Designing a minibinder for a sponge PB1 domain-containing protein

The target is a PB1 domain-containing protein from the sponge group Heteroscleromorpha, possibly a single domain of it.

Target sequence: MSLIVKASLYGNWGRPEPLETRRFSIDQEVATSFTYLTQKLAQVFSNLEADKIIVTYADADGDKVTISTDDELTEALSQFDGTIFRIAIKSKLIANYYA

The binder is a helical miniprotein of 81 residues.

Starting sequence: DAFLADLLRRMEMLIMRAVRAYPGQRRRIRRMARLDMRAVKLWDKLQKTKSKKKRRRYRRQILKLARRFMKTLRRAIAASQ

Backbone model:
Amino acid sequence: MSLIVKASLYGNWGRPEPLETRRFSIDQEVATSFTYLTQKLAQVFSNLEADKIIVTYADADGDKVTISTDDELTEALSQFDGTIFRIAIKSKLIANYYA
Amino acid sequence: DAFLADLLRRMEMLIMRAVRAYPGQRRRIRRMARLDMRAVKLWDKLQKTKSKKKRRRYRRQILKLARRFMKTLRRAIAASQ
């Protein structure tokens, strides 16, 4: 059984449109590993580094919630009731140049 | 205006690439980011005005900033070779 992930890469300037959107799958056995998720994201999106990726999702209230640990990823997945797990990501490196 | 939106998207993607590819070029990359931010501000103004005269001016200004952005990128590449 695989988790289907749809990840949208956003810029640092607050525009509503993503820079790039990618879809991929993760085996359920590793779906709660945040390190695996960020490594996969760095493989799927060019020009990202796994330890420099900020990950957020929209919870049931519509709030953007940060995921940075296995526990937070597990919590996000426990609230997920669809077939496609949707996350928003940003690069920490580019944010430093806009500050 | 789809072209300009795509251009601005590509400019931020190019900054991400440059940060990894040319790490010694921090000053030039910061300049690229400033040019991108100025272009985005003009883009926001372009979305808010109905004046055809102002819209042409803003489009021209965005393209000028994009050309300066690309010139700065080329210099960063050359300095890293």

The site on the target includes a hydrophobic helix bearing L93, I94, Y97 and Y98, the strand residues L9 and L19, a loop carrying N12, W13 and R15, and another running from S46 to E49. The binder meets it with helices 1 and 2.

All structures and outcomes here are computed, so experiments might disagree. Each step swaps binder residues in the baseline, the best design so far, and is judged against it. Swaps carry forward only where stated.

1. What does V19L+R26Y do to the starting design? Result: Predicted affinity falls. In the baseline, V19 on helix 1 rests against target L93 and Y97, while R26 on helix 2 only grazes that tyrosine. The variant cannot be placed reliably, so contacts do not reveal which swap is responsible.

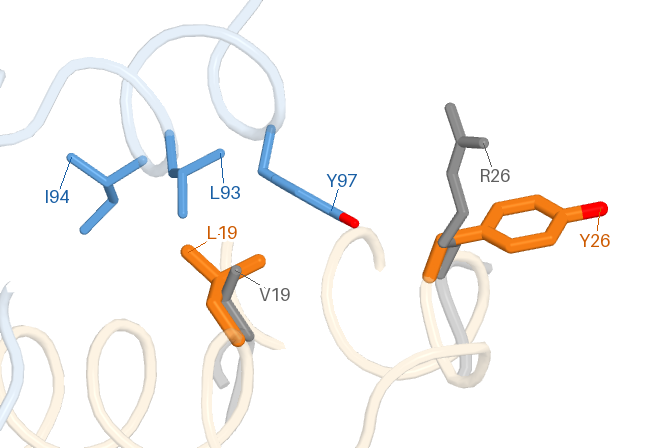
V19L+R26Y beside target L93, I94 and Y97, with old side chains gray, new ones orange and target residues blue. Here and below, any dashes link polar atoms that lie close in one sampled model; the discussion ignores those that don't recur across predictions.

2. How does E12R+V40A fare? Result: The pair is predicted to be damaging. On helix 1, E12 hydrogen-bonds to the backbone of target N12, and on helix 2, V40 leans on target W13. Reversing one charge and trimming the valine could disturb both contacts, though the variant's binding geometry is uncertain.

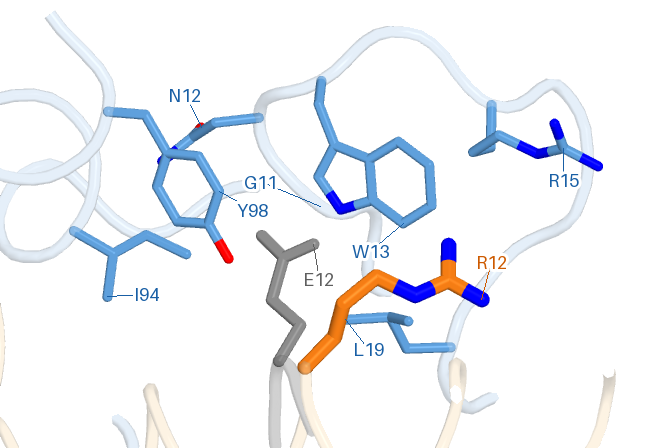
E12R with target G11, N12, W13, L19 and I94.

3. Does I29L, on helix 2, make a difference? Result: It is predicted to be neutral. Leucine lies against target Y97 as isoleucine does, suggesting that the ring accepts either branching pattern here. Added contacts elsewhere, including binder M16 with target N47, bring no clear gain.

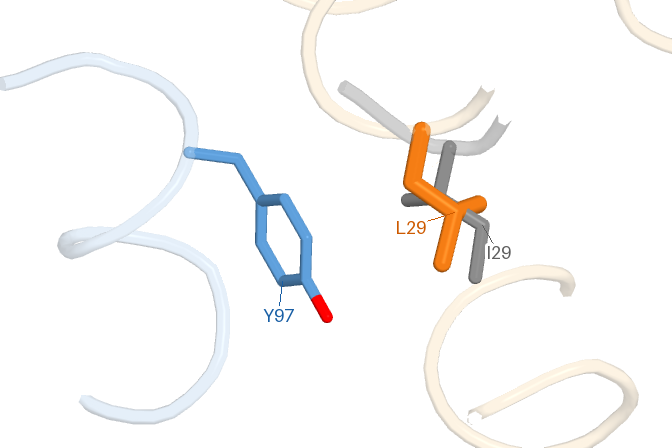
I29L next to target Y97.

4. What follows from L8I+R30Y? Result: Predicted affinity holds about steady. Position 8 on helix 1 only brushes target R15 with either side chain. On helix 2, the new tyrosine settles against target Y97, which the arginine hardly reaches, but this fuller contact is not enough to displace the baseline.

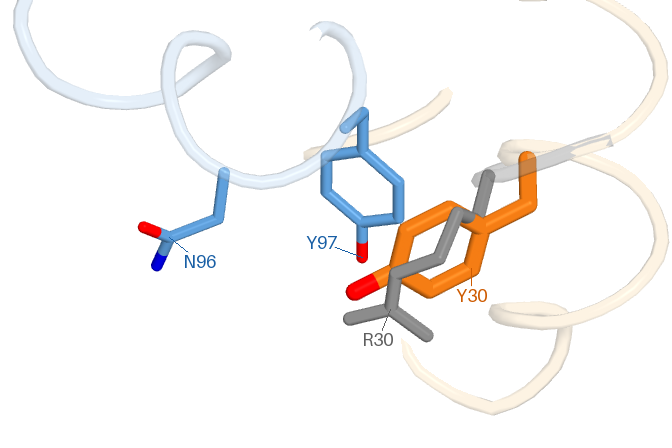
R30Y with target N96 and Y97.

5. How does helix 2 respond to D36P+D44E? Result: The modelled interface deteriorates, and no dependable complex emerges. In the baseline, binder D36 hydrogen-bonds to target Y98, whereas D44 has no stable partner. Proline cannot make that bond and tends to break helices, making it the likelier, though unproven, cause.

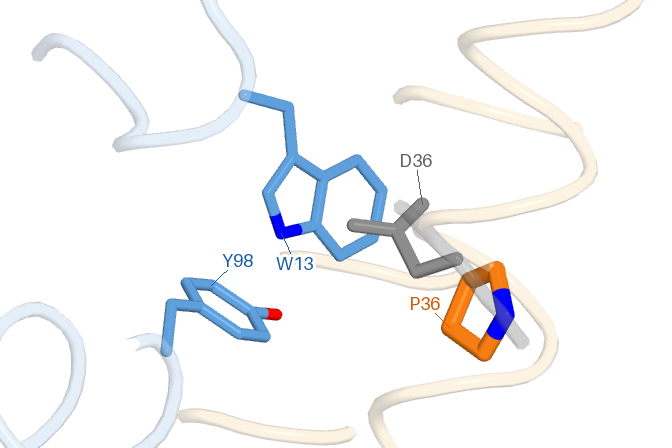
D36P near target W13 and Y98.

6. What happens with L8F+A33W? Result: Predicted affinity decreases. Binder L8 is peripheral, but A33 on helix 2 sits directly against target Y97 and Y98. Tryptophan may be too large for that space, although two swaps and an unresolved binding mode leave this an inference.

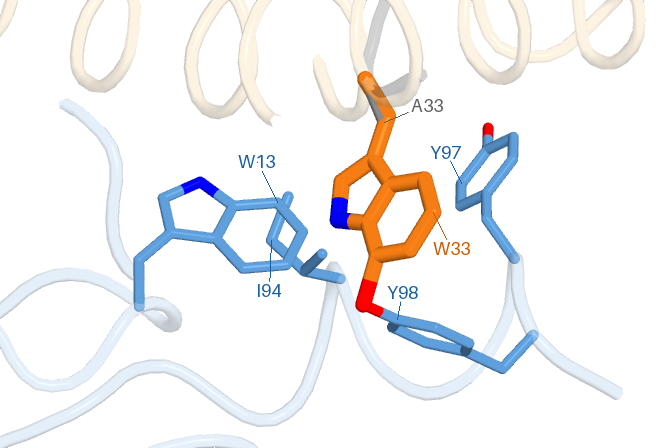
A33W among target W13, I94, Y97 and Y98.

7. Where does V19I+R26V lead? Result: Predicted affinity rises, and both swaps enter the baseline. Binder I19 keeps valine's contacts with target L93 and Y97 and adds I94, while position 26 stays marginal. Elsewhere, binder D36 gains a hydrogen bond to target W13, and binder R20 gains one to the backbone of target S46 but loses its salt bridge with E49. Isoleucine adds a carbon while retaining valine's branching near the backbone, which the leucine of step 1 lacks. That may explain the difference, but neither step isolates position 19.

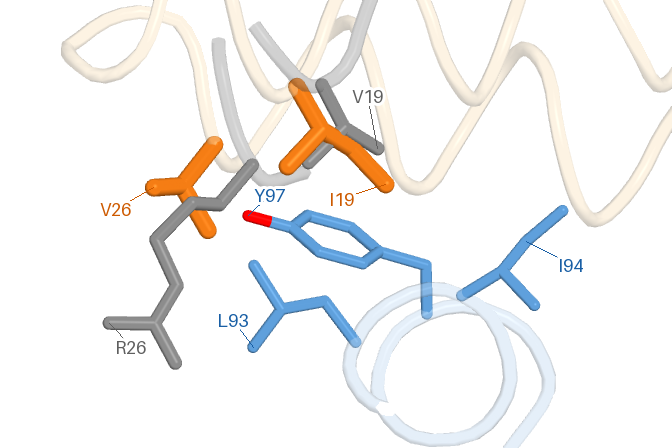
V19I+R26V with target L93, I94 and Y97.

8. What is the effect of M16L on helix 1? Result: The modelled interface improves, and the swap is kept. Methionine touches target L9 and I94, whereas leucine touches target N47 and I94. Leucine is still hydrophobic but less flexible, so it may fit this spot at a smaller cost in lost motion.

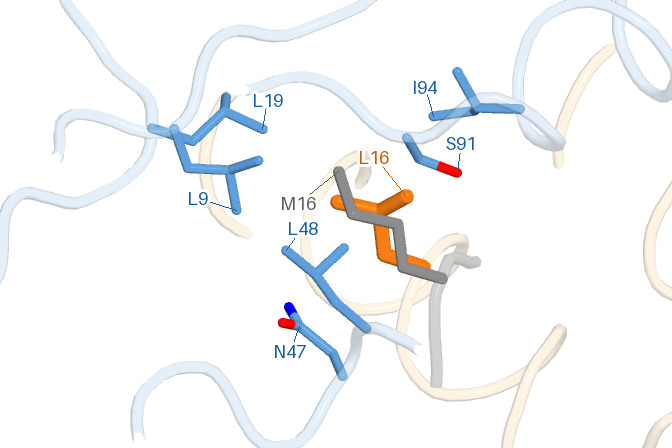
M16L amid target L9, L19, N47, L48, S91 and I94.

9. Does V26T+A33S change the picture? Result: The pair is predicted to be deleterious. Position 26 still only skims target Y97. Binder S33 stays against target Y97 and Y98 and adds a hydrogen bond to the Y97 backbone. The contacts do not explain the decline, though removing water from a hydroxyl may cost more than the bond repays.

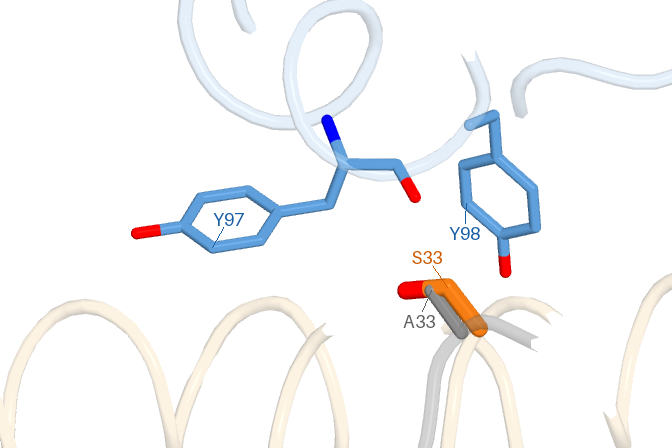
A33S beside target Y97 and Y98.

10. What comes of E12R+L16F? Result: Predicted affinity falls sharply, with no trustworthy placement of the binder. The swaps replace both the glutamate bonded to the backbone of target N12 and the leucine against target N47 and I94. E12R also appears in the decline at step 2, which casts suspicion on it without isolating it.

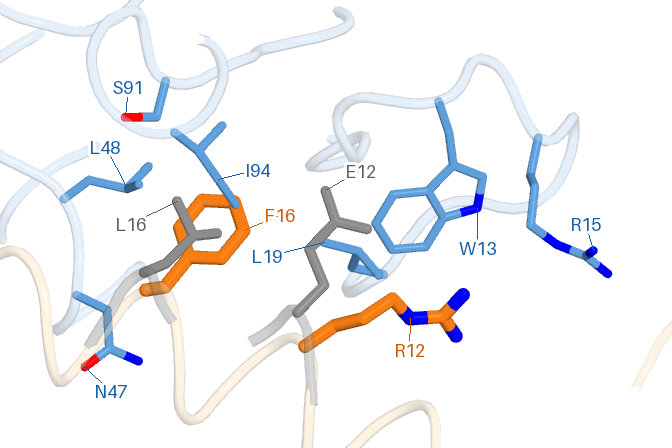
E12R+L16F with target W13, R15, L19, N47, L48 and I94.

11. How does helix 1 take R17E+R20K? Result: The pair is predicted to be advantageous and joins the baseline. Binder position 17 touches target N47 before and after. K20 retains the hydrogen bond to the target backbone at S46 but not at L48, while binder L16 now reaches target L48. Reduced positive charge or adjusted packing might help, but the contacts give no clear reason.

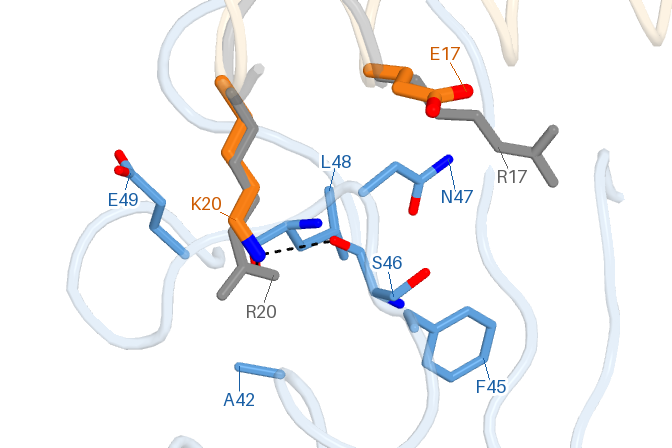
R17E+R20K alongside target S46, N47, L48 and E49.

12. What about E12A+L16F? Result: Predicted affinity decreases. Binder F16 keeps leucine's partners and adds target L9, L19 and S91. Binder A12, however, loses the hydrogen bond to target N12 and touches only L19, and binder R9 loses its bond to the backbone of that leucine. Broader hydrophobic contact may not compensate for those lost bonds, or the ring itself may crowd the site.

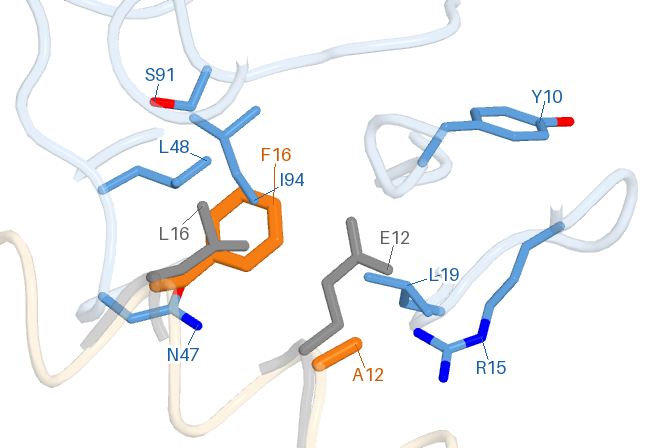
E12A+L16F among target L19, N47, L48, S91 and I94.

13. How does I29L behave in the present baseline? Result: It is predicted to be tolerated, with no clear gain, so isoleucine stays. Either residue meets target Y97, and binder E12 slips away from target G11 and I94 at no evident cost. As in step 3, exact shape seems to matter little here.

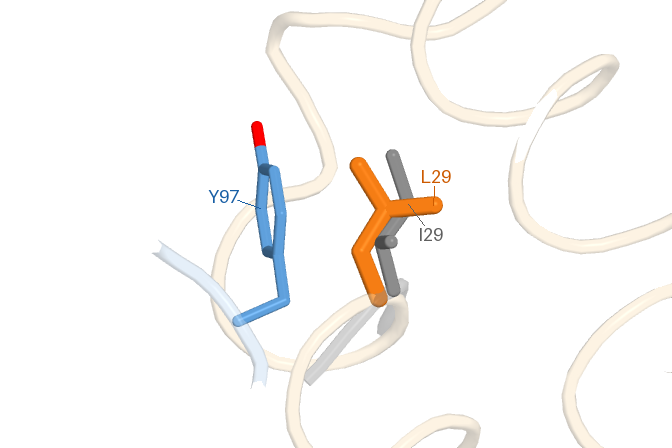
I29L and target Y97.

14. What does R9V+L16R bring? Result: The modelled interface deteriorates severely, leaving no credible arrangement. Valine's side chain cannot reproduce the hydrogen bond from R9, on helix 1, to the backbone of target L19. Arginine at 16 also puts a charge where leucine meets the hydrophobic target residues L48 and I94. Either change could contribute.

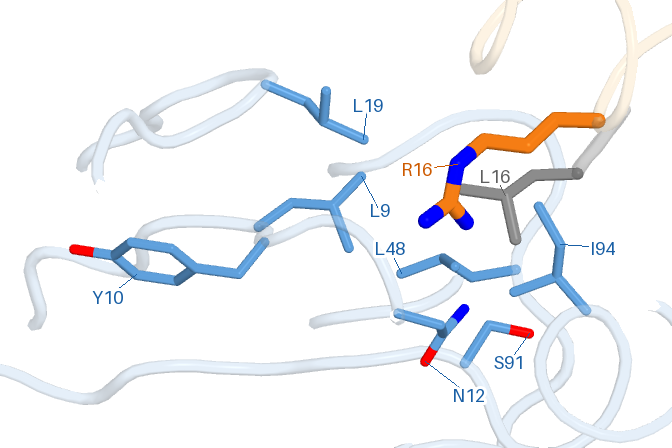
L16R near target L9, L19, L48, S91 and I94.

15. How does L16K+I19A turn out? Result: It is predicted to be strongly deleterious, and the binder's position becomes uncertain. In the baseline, L16 and I19 both press on target I94 and its surroundings. Charging one and shortening the other plausibly dismantles this hydrophobic patch, although their shares cannot be separated.

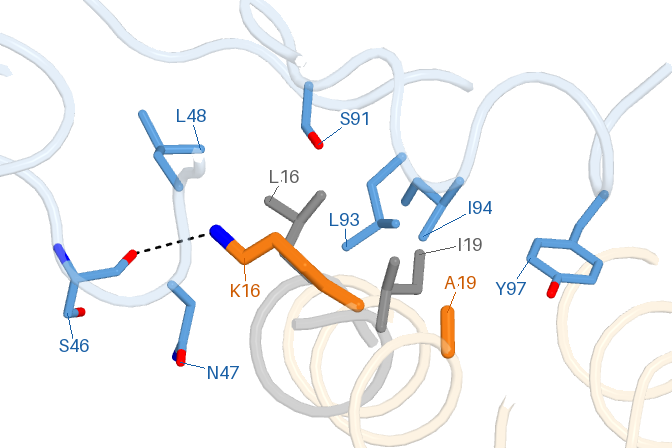
L16K+I19A with target N47, L48, L93, I94 and Y97.

16. What does A33I do alone? Result: Predicted affinity falls steeply. Isoleucine keeps target Y97 and reaches W13 but loses Y98. Helix 1 also gives up contacts, including binder I15 with target Y98 and binder L16 with target L48. The larger side chain may wedge the surfaces apart, a reading that also fits the tryptophan of step 6.

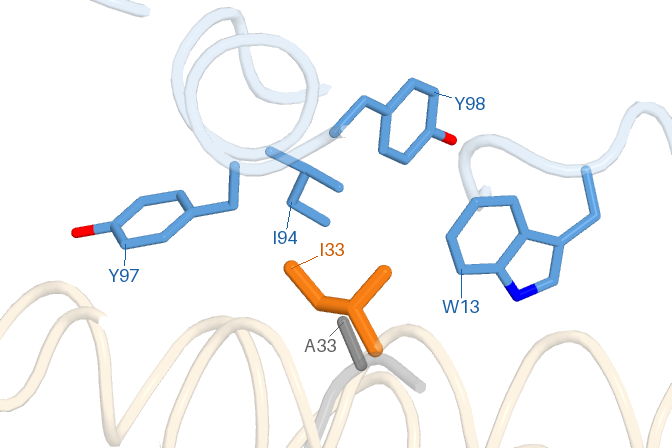
A33I amid target W13, I94, Y97 and Y98.

17. Where does R9F+M37R take the design? Result: The modelled interface deteriorates. Binder F9 touches target R15, E17 and L19 but forfeits arginine's hydrogen bond. On helix 2, R37 stays against target W13 and trades methionine's packing with Y98 for a bond to its backbone. The lost bond at 9 or the lost nonpolar contact at 37 could be responsible.

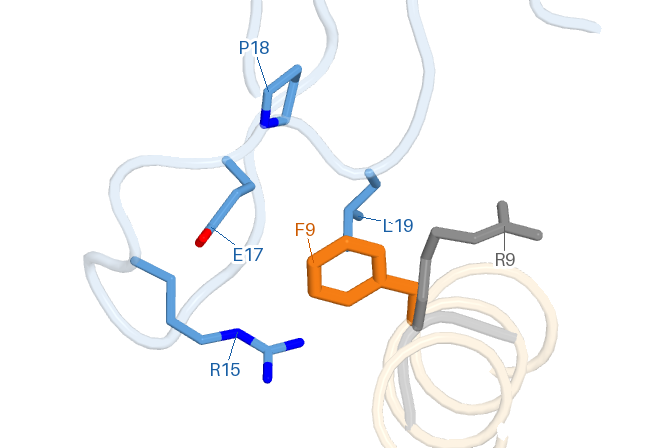
R9F beside target R15, E17, P18 and L19.

18. What is the outcome of V40H? Result: Predicted affinity increases, and the swap is adopted. Histidine preserves valine's contact with target W13 and adds hydrogen bonds to both W13 and R15. A ring that both packs and bonds appears to suit this loop, outweighing losses elsewhere that include the bond from binder R9 to target L19.

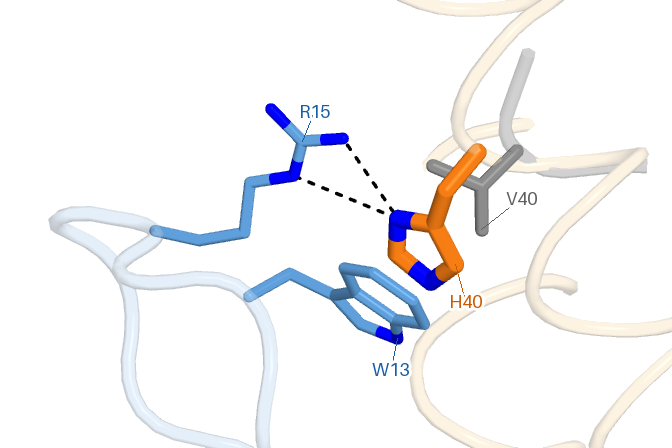
V40H with target W13 and R15.

The best design overall comes from step 18 and carries M16L+R17E+V19I+R20K+R26V+V40H. Its modelled interface is confident and far better than that of the starting design.

Final sequence: DAFLADLLRRMEMLILEAIKAYPGQVRRIRRMARLDMRAHKLWDKLQKTKSKKKRRRYRRQILKLARRFMKTLRRAIAASQ

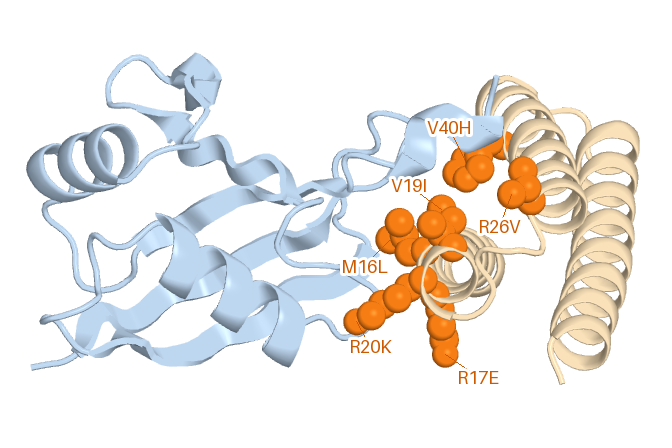
The whole final complex, with the target pale blue, the binder pale orange and side chains that differ from the start as orange spheres.

On binder helix 1, the predictions favor medium-sized hydrophobic side chains around target I94: leucine at 16 and, less certainly, isoleucine at 19. Polar residues flank them, with binder E12 bonding to the target backbone at N12 and binder K20 at S46 and, in the final model, L48. Lysine at 20 and glutamate at 17 are supported only as a pair.

On helix 2, they favor a small alanine at 33 against target Y97 and Y98, with isoleucine or leucine at 29. Binder D36 and M37 engage target W13 and Y98, while histidine at 40 bonds to target W13 and R15, the latter also forming a salt bridge with binder D44.

The predictions argue most directly against bulk at binder position 33. Paired swaps also caution against serine there, positive charge at 16, alanine at 19, proline at 36 and giving up the glutamate at 12.